The target was the C-type cytochrome biogenesis protein CcmI from Acidobacteriota, possibly a single domain of it.

Target sequence: MIAGLILAIAAFVYTFWPENSFASQRQKTRLDYLLERKEQLYENLRDLNFEYRAGKYPEEDYAAQRAVLESEAAQLLSEIDYLQQA

Starting nanobody, numbered sequentially along the chain: QVQLQESGGGLVQPGGSLRLSCAASGRIFSDDSMSWFRQAPGKEREFVATASWYDPATFYADSVQGRFTVSRDNAKNTVYLQMNSLKPEDTAVYYCAILNLLRAPIGRLYWGQGTQVTVSS

A model of the two together, with the target as the first chain:
Amino acid sequence: MIAGLILAIAAFVYTFWPENSFASQRQKTRLDYLLERKEQLYENLRDLNFEYRAGKYPEEDYAAQRAVLESEAAQLLSEIDYLQQA
Amino acid sequence: QVQLQESGGGLVQPGGSLRLSCAASGRIFSDDSMSWFRQAPGKEREFVATASWYDPATFYADSVQGRFTVSRDNAKNTVYLQMNSLKPEDTAVYYCAILNLLRAPIGRLYWGQGTQVTVSS
């Protein structure tokens, strides 16, 4: 009776306390960083589009910067998706 | 709802070439960004290339620069990945992804199911 209860408590503590807590905290910190980067990236995209619509941005330069920012967005969102699955 | 279907994967020898296609259907906008990613066994998914909606803008990962070419056919909502000079390190499941950055709320990636590329003798 007492030995069975001790084993159940140990299994519960082992399951919930050390590994899940630390892994979750580390993922949340990285996720928070990536979400902040996401917001800054979208602001940069809006600024680029505003400058382009103002008519003072060469077409080739706009195209090159769009591709870079789009690729950065895809990579950032891919990592966010991965972390939110875990 | 967006649906993406990759095709064109297979087994090829080192130094060979392969062309992947990704057909998109459903709620597709001409200003969507289309990208390729890949995932090797036991590794995280990695970026390969982006085809911007603003033709002909493209961007490549350093590991594939000069060997891979991405292109898109907006009339067919299809993106292509031409892979030349293939190496065993290119062995992976290749995924197509689509993203719209100009529409609010800002965007999530939509993923295809992947196509296997194996480079082996």

All structures and binding outcomes here were predicted by computation, and none was measured.

When introduced into the nanobody in trial 1, Ser52→His, Tyr54→Glu, Leu102→Asn and Ile106→Val had little predicted effect on binding. In CDR2, His52 kept the serine's hydrogen bond to target Glu70 and added one to target Arg66, while Glu54 gave up the tyrosine's contact with target Tyr62. In CDR3, Asn102 stayed as peripheral as the leucine, and Val106 still rested on target Tyr42. Gain and loss may have cancelled, and the starting design remained the current lead.

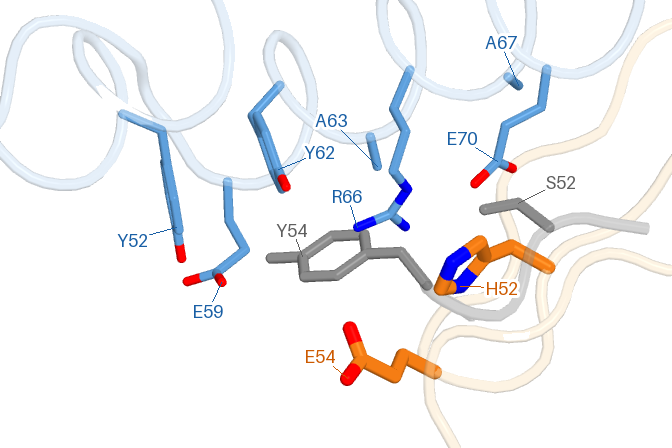
Ser52→His and Tyr54→Glu near target Tyr62, Arg66 and Glu70, with old side chains in gray, new ones in orange and target residues in blue. Each close-up shows one of several predicted models, with close polar atoms joined by dashes; the discussion ignores those that don't recur across predictions.

In trial 2, a variant with Tyr54→Trp, Leu101→Phe, Leu102→His and Gly107→Ala was predicted to bind worse than the current lead. Binder Leu101 had lain against target Leu45, Glu70 and Ala73. Phe101 kept Leu45 but traded the others for Tyr42, which binder Ile106 no longer contacted, so the larger ring may have displaced its neighbour. Trp54 shifted from target Tyr62 to Arg66, His102 found no lasting partner, and Ala107 only grazed target Leu77. The swaps were dropped.

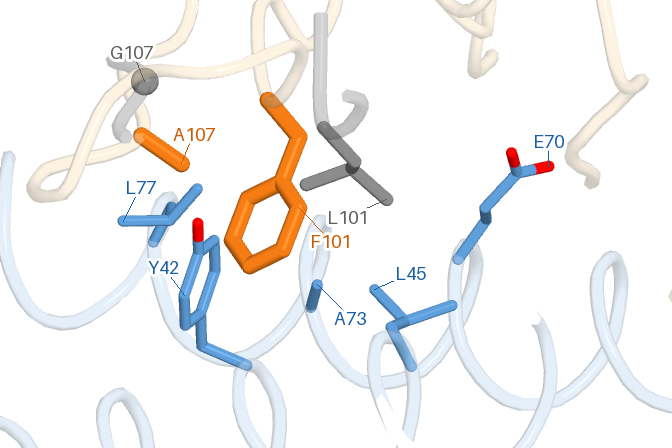
Leu101→Phe and Gly107→Ala with target Tyr42, Leu45, Glu70, Ala73 and Leu77.

Trial 3 made Thr50→His and Leu109→Asn, which were predicted to leave the nanobody a poorer binder. His50 in CDR2 kept the threonine's contacts with target Glu70 and Ser71 and added a hydrogen bond to Glu70, but binder Ser33 lost its contact with that glutamate. In CDR3, Leu109 had covered target Ala74, Leu77 and Ser78, whereas polar Asn109 only brushed Leu77 and Asp81. Uncovering this largely nonpolar patch plausibly cost more than the hydrogen bond returned. Neither swap was kept.

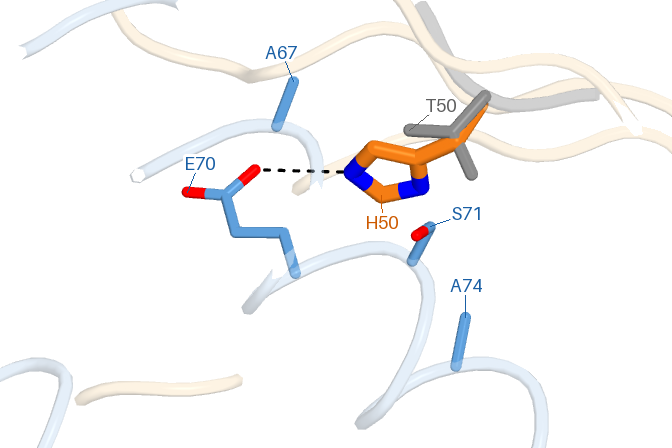
Thr50→His beside target Ala67, Glu70, Ser71 and Ala74.

In trial 4, the predicted affinity of the Phe59→Ile, Leu102→Phe variant came out ahead of the current lead's. Ile59 in CDR2 covered the same target residues as the phenylalanine, Ala67, Val68 and Ser71, so a ring seemed unnecessary there. Leu102 had only skimmed target Asn49, but Phe102 settled against target Arg66, whose long side chain can lie along an aromatic face. Binder Asp31 in CDR1 also gained a backbone hydrogen bond to Arg66. The improvement may have come from these additions, though neither swap was tested alone. Both were carried forward.

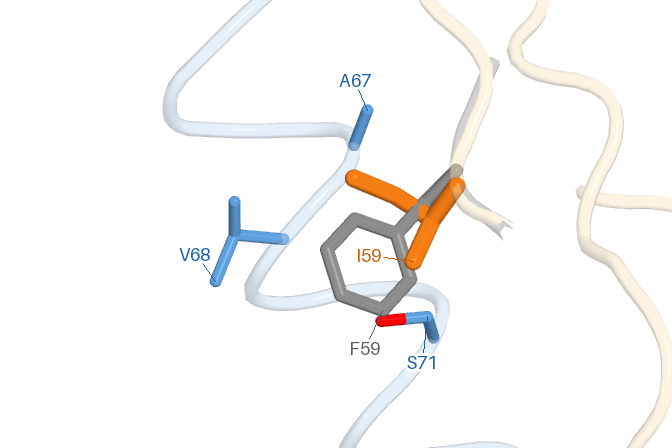
Phe59→Ile against target Ala67, Val68 and Ser71.

As far as predicted binding went, the trial 5 pair of Asp31→Gln and Leu109→Thr was highly detrimental. The variant could not be placed reliably on the target, so its contacts were unknown. The swaps removed a negative charge near target Arg66 and shortened the side chain that had covered target Ala74, Leu77 and Ser78. Either could have mattered, and both were discarded.

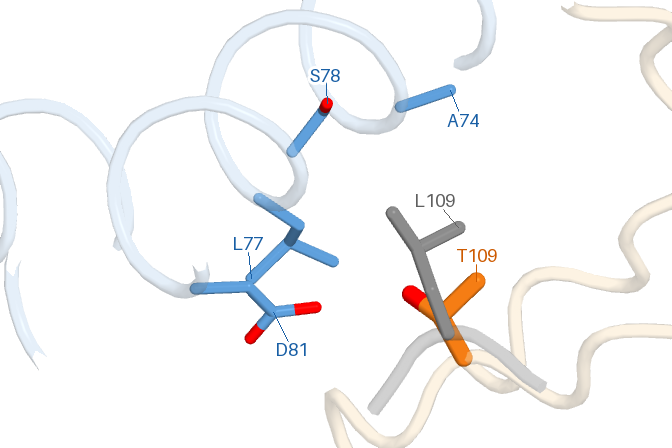
Leu109→Thr with target Ala74, Leu77, Ser78 and Asp81.

Trial 6 combined Tyr54→Ser, Leu99→Ile, Ile106→Leu and Gly107→Leu, and together they raised predicted affinity. Gly107 had offered only a backbone hydrogen bond to target Tyr42, whereas Leu107 lay against target Lys38, Tyr42 and Leu77. Filling that space with a hydrophobic side chain was a plausible source of the gain. In the same loop, Ile99 added target Ala74 to its contacts with Ala73 and Leu77, and Leu106 stayed on Tyr42.

Ser54 largely gave up the tyrosine's contacts, by then with target Glu59 and Ala63, and binder Ser33 gained a hydrogen bond to target Glu70. Some contacts lapsed, including that of binder Phe102 with target Arg66. All four swaps entered the current lead.

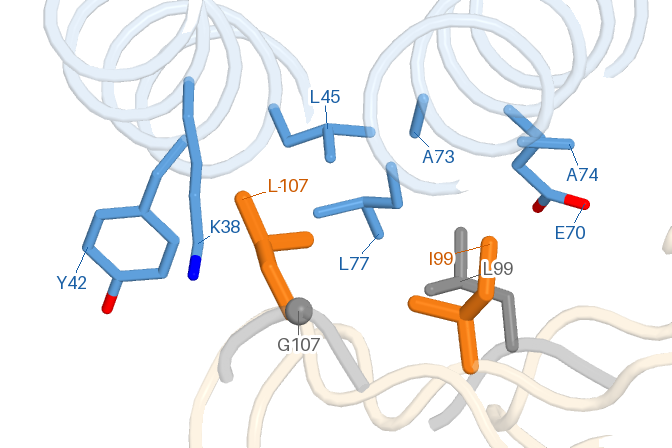
Leu99→Ile and Gly107→Leu among target Lys38, Tyr42, Ala73, Ala74 and Leu77.

Introduced alone in trial 7, Leu109→Tyr severely impaired predicted binding. The leucine had sat against target Leu77, and with tyrosine no dependable arrangement of the complex emerged. Taken with the asparagine and threonine variants, this suggested a site suited to a medium-sized aliphatic side chain, with little tolerance for polarity or a bulky ring. Leu109 stayed.

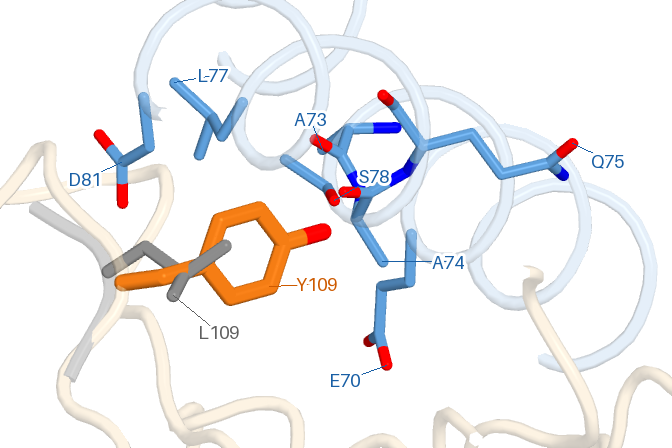
Leu109→Tyr, with the variant laid onto the earlier design's pose, near target Ala74, Leu77, Ser78 and Asp81.

In trial 8, a variant with Ile59→Val, Ile99→Met, Leu106→Met and Leu107→Met was predicted to bind about as well as the current lead. Val59 and Met106 kept their predecessors' partners, and Met99 traded target Ala74 for Glu70. Met107 spread further than the leucine, adding target Leu41 and Ala73 and a backbone hydrogen bond to Lys38. Against that, binder Trp53 lost target Tyr62 and Arg66, and binder Ser33 lost its hydrogen bond to Glu70. These positions appeared to tolerate other nonpolar side chains, but the swaps were not kept.

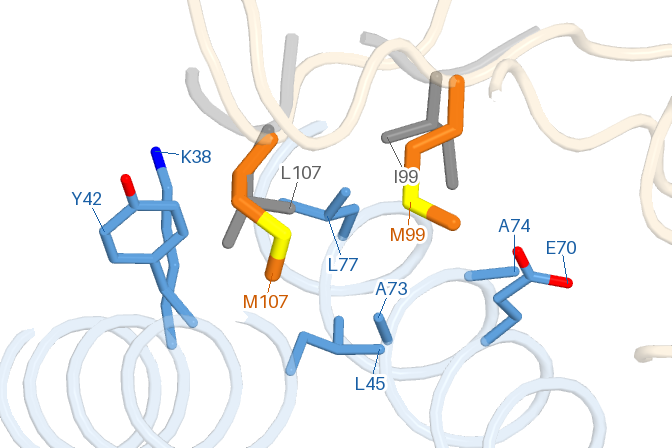
Leu107→Met and Ile99→Met with target Lys38, Tyr42, Glu70, Ala73 and Leu77.

Trial 9 made Ser33→Lys and Phe102→Glu, which were predicted to leave the nanobody a far poorer binder. Lys33 replaced the serine's hydrogen bond to target Glu70 with a salt bridge, but also brought a positive charge close to target Arg66. Glu102 hydrogen-bonded to target Asn49 but abandoned the phenylalanine's nonpolar contact with Leu45. Binder Asp31 and Trp53 both lost hold of Arg66, and Trp53 also left target Tyr62. Repulsion and lost packing probably outweighed the new polar bonds, and the pair was dropped.

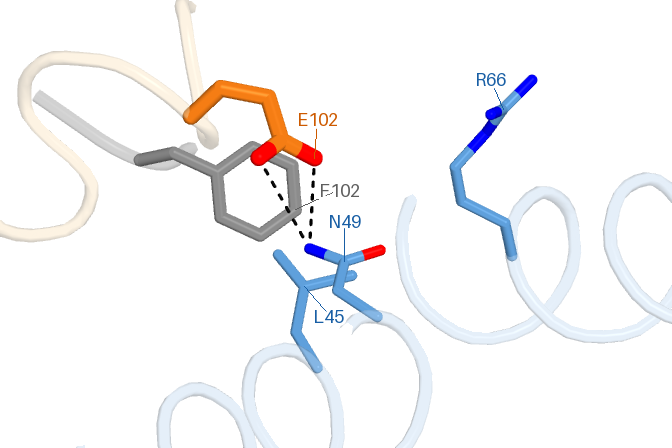
Phe102→Glu with target Leu45, Asn49 and Arg66.

In trial 10, the modelled affinity of the Thr58→Ala, Leu101→Ile variant exceeded that of the current lead. Position 58 in CDR2 had no stable contact with the target before or after. Ile101 reached target Leu45 as well as Glu70, where the leucine by then met only Glu70. Binder Trp53 gained target Tyr52 and binder Ser54 formed a hydrogen bond to target Glu59, although binder Ile99 lost Ala73. A better fit at 101 or a resettled CDR2 could have been responsible. Both swaps were carried forward.

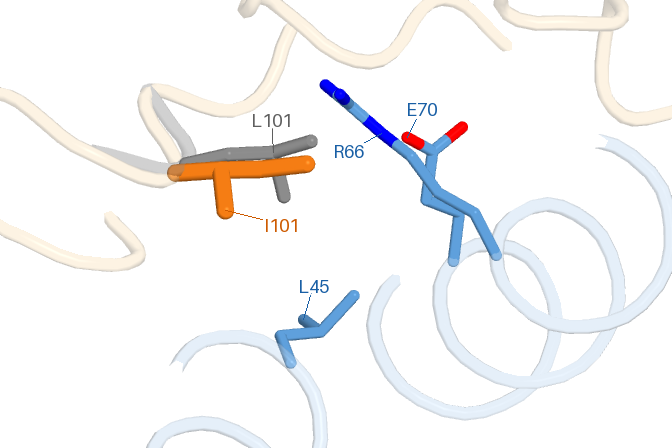
Leu101→Ile with target Leu45, Arg66 and Glu70.

For predicted binding, Asp55→Gly in trial 11 was beneficial. Neither residue made lasting contact with the target, so the contacts did not explain the result. Glycine may have eased the CDR2 turn, or removing a negative charge in the general region of target Glu59 may have helped. Gly55 joined the current lead.

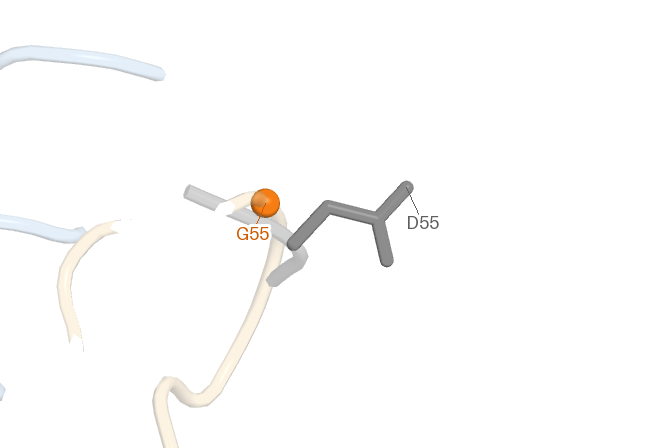
Asp55→Gly, with no target residue close enough to be drawn.

Trial 12 tested Ser54→Asp, which lowered predicted affinity. The serine's hydrogen bond to target Glu59 gave way to two negative charges close together, and neighbouring binder Trp53 lost target Tyr52 and Glu59. Repulsion was the likely cause. Glu54 had been tolerated in trial 1, but in different company and without settling against the target. Ser54 was retained.

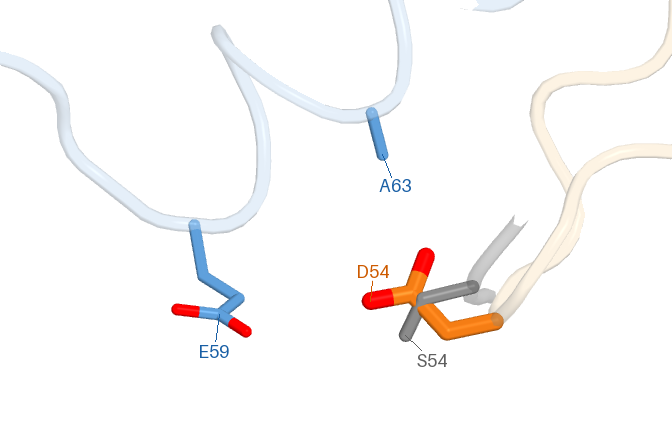
Ser54→Asp near target Glu59 and Ala63.

Introduced at the same position in trial 13, Ser54→Ala had essentially no effect on predicted binding. Alanine could not form the hydrogen bond and only grazed target Glu59 and Ala63. That bond therefore seemed to be worth little, which supported charge as the trouble with aspartate. The current lead was unchanged.

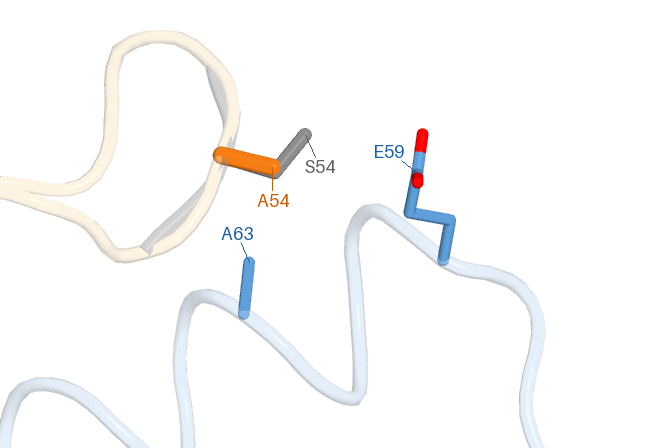
Ser54→Ala near target Glu59 and Ala63.

In trial 14, a variant with Thr50→Phe and Ile101→Pro was predicted to bind far worse than the current lead. Phe50 added target Ala67 to the threonine's contacts, but binder Ser33 lost its packing against target Glu70, binder Phe47 lost Ser71 and binder Trp53 lost Tyr52. As with histidine, a ring at 50 seemed to crowd its neighbours. Pro101 still met target Leu45 and Glu70, though its rigid backbone may have strained CDR3. Extra contacts by binder Phe102 and Leu109 did not compensate, and neither swap was kept.

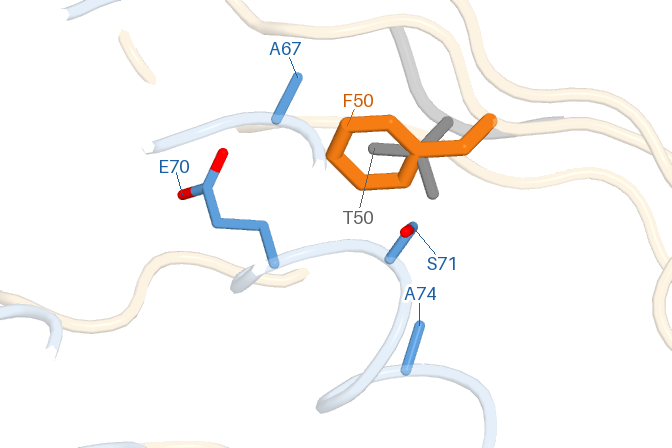
Thr50→Phe against target Ala67, Glu70, Ser71 and Ala74.

Trial 15 combined Asp31→Gln, Thr50→His, Ser54→Leu and Ile99→Tyr, which were predicted to leave a much weaker binder. Asp31 had held target Arg66 by a salt bridge and a backbone hydrogen bond, and neutral Gln31 kept neither. His50 again hydrogen-bonded to target Glu70 while binder Ser33 lost contact with it. Leu54 left target Glu59 for Tyr62, Ala63 and Arg66, and binder Trp53 lost Tyr52 and Glu59. Tyr99 hydrogen-bonded to the Glu70 backbone but gave up target Leu77. The new contacts apparently did not replace the old ones, though no single swap could be blamed. All were discarded.

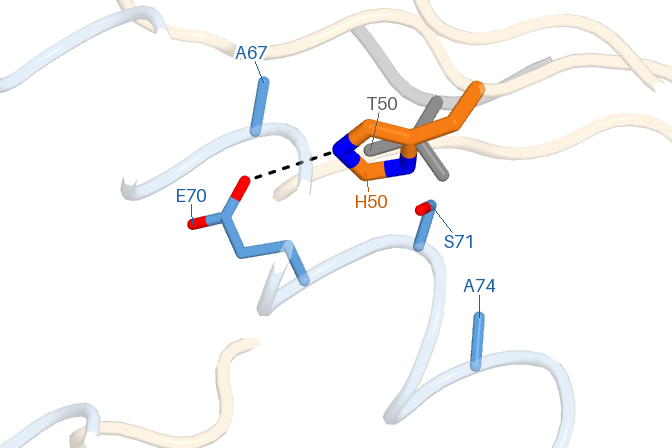
Thr50→His with target Ala67, Glu70, Ser71 and Ala74.

In trial 16, the predicted affinity of the Ile59→Ala, Phe102→Leu variant came out far behind the current lead's. Ala59 hardly reached target Ala67, Val68 and Ser71, which phenylalanine, isoleucine and valine had all covered, so it was probably too short. Leu102 kept the phenylalanine's contacts with target Leu45 and Asn49, but binder Asp31 lost its salt bridge to target Arg66. Both swaps were rejected.

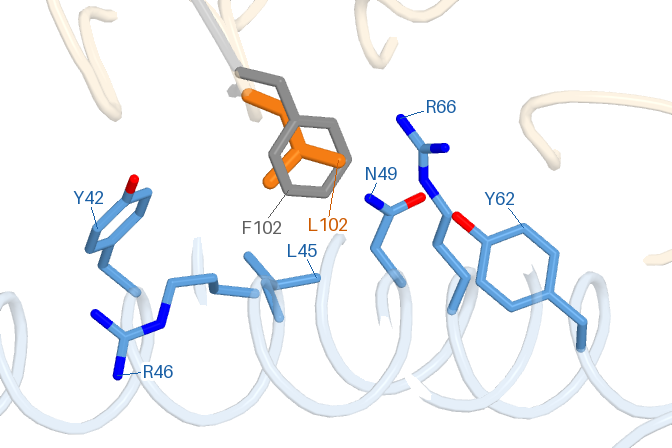
Phe102→Leu among target Leu45, Asn49, Tyr62 and Arg66.

The best design overall came from trial 11 and carried Tyr54→Ser, Asp55→Gly, Thr58→Ala, Phe59→Ile, Leu99→Ile, Leu101→Ile, Leu102→Phe, Ile106→Leu and Gly107→Leu. It was predicted to bind far better than the starting nanobody, with a confidently modelled interface.

Final sequence: QVQLQESGGGLVQPGGSLRLSCAASGRIFSDDSMSWFRQAPGKEREFVATASWSGPAAIYADSVQGRFTVSRDNAKNTVYLQMNSLKPEDTAVYYCAIINIFRAPLLRLYWGQGTQVTVSS

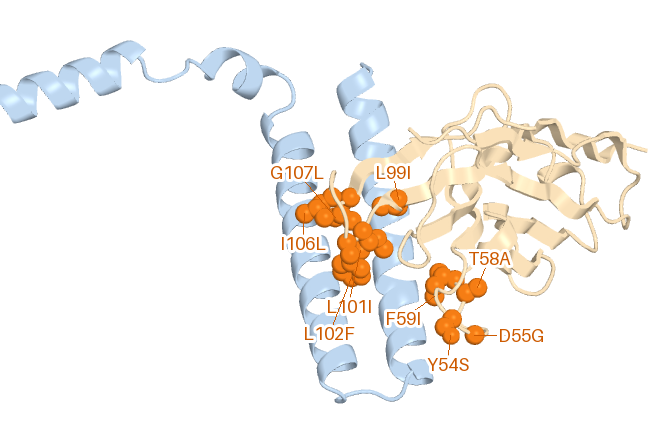
The whole final complex, with the target in pale blue, the binder in pale orange and side chains that differ from the start as orange spheres.

Overall, the predictions favored nonpolar cover of the target's helices. In CDR3, that meant aliphatic side chains at binder 99, 101, 106, 107 and 109 over target Tyr42, Leu45, Ala74 and Leu77, with phenylalanine at 102 against Leu45 and Asn49. Leu109 was especially sensitive to replacement. Binder 59 appeared to need at least valine's bulk over target Ala67, Val68 and Ser71. Binder Trp53 lay against target Tyr52, Glu59, Tyr62 and Arg66, and framework Phe37, Phe47 and Trp111 covered the stretch from target Ser71 to Asp81, though none of these four was varied.

Around the target's charges, the predictions favored binder Asp31 paired with Arg66, compact Ser33 and Thr50 beside Glu70, a small neutral residue at 54 near Glu59, and glycine at 55. They disfavored aspartate at 54 and tyrosine at 109. On the weaker evidence of combined swaps, they also disfavored rings at 50, lysine at 33, phenylalanine or proline at 101, and trading nonpolar contact for an extra hydrogen bond.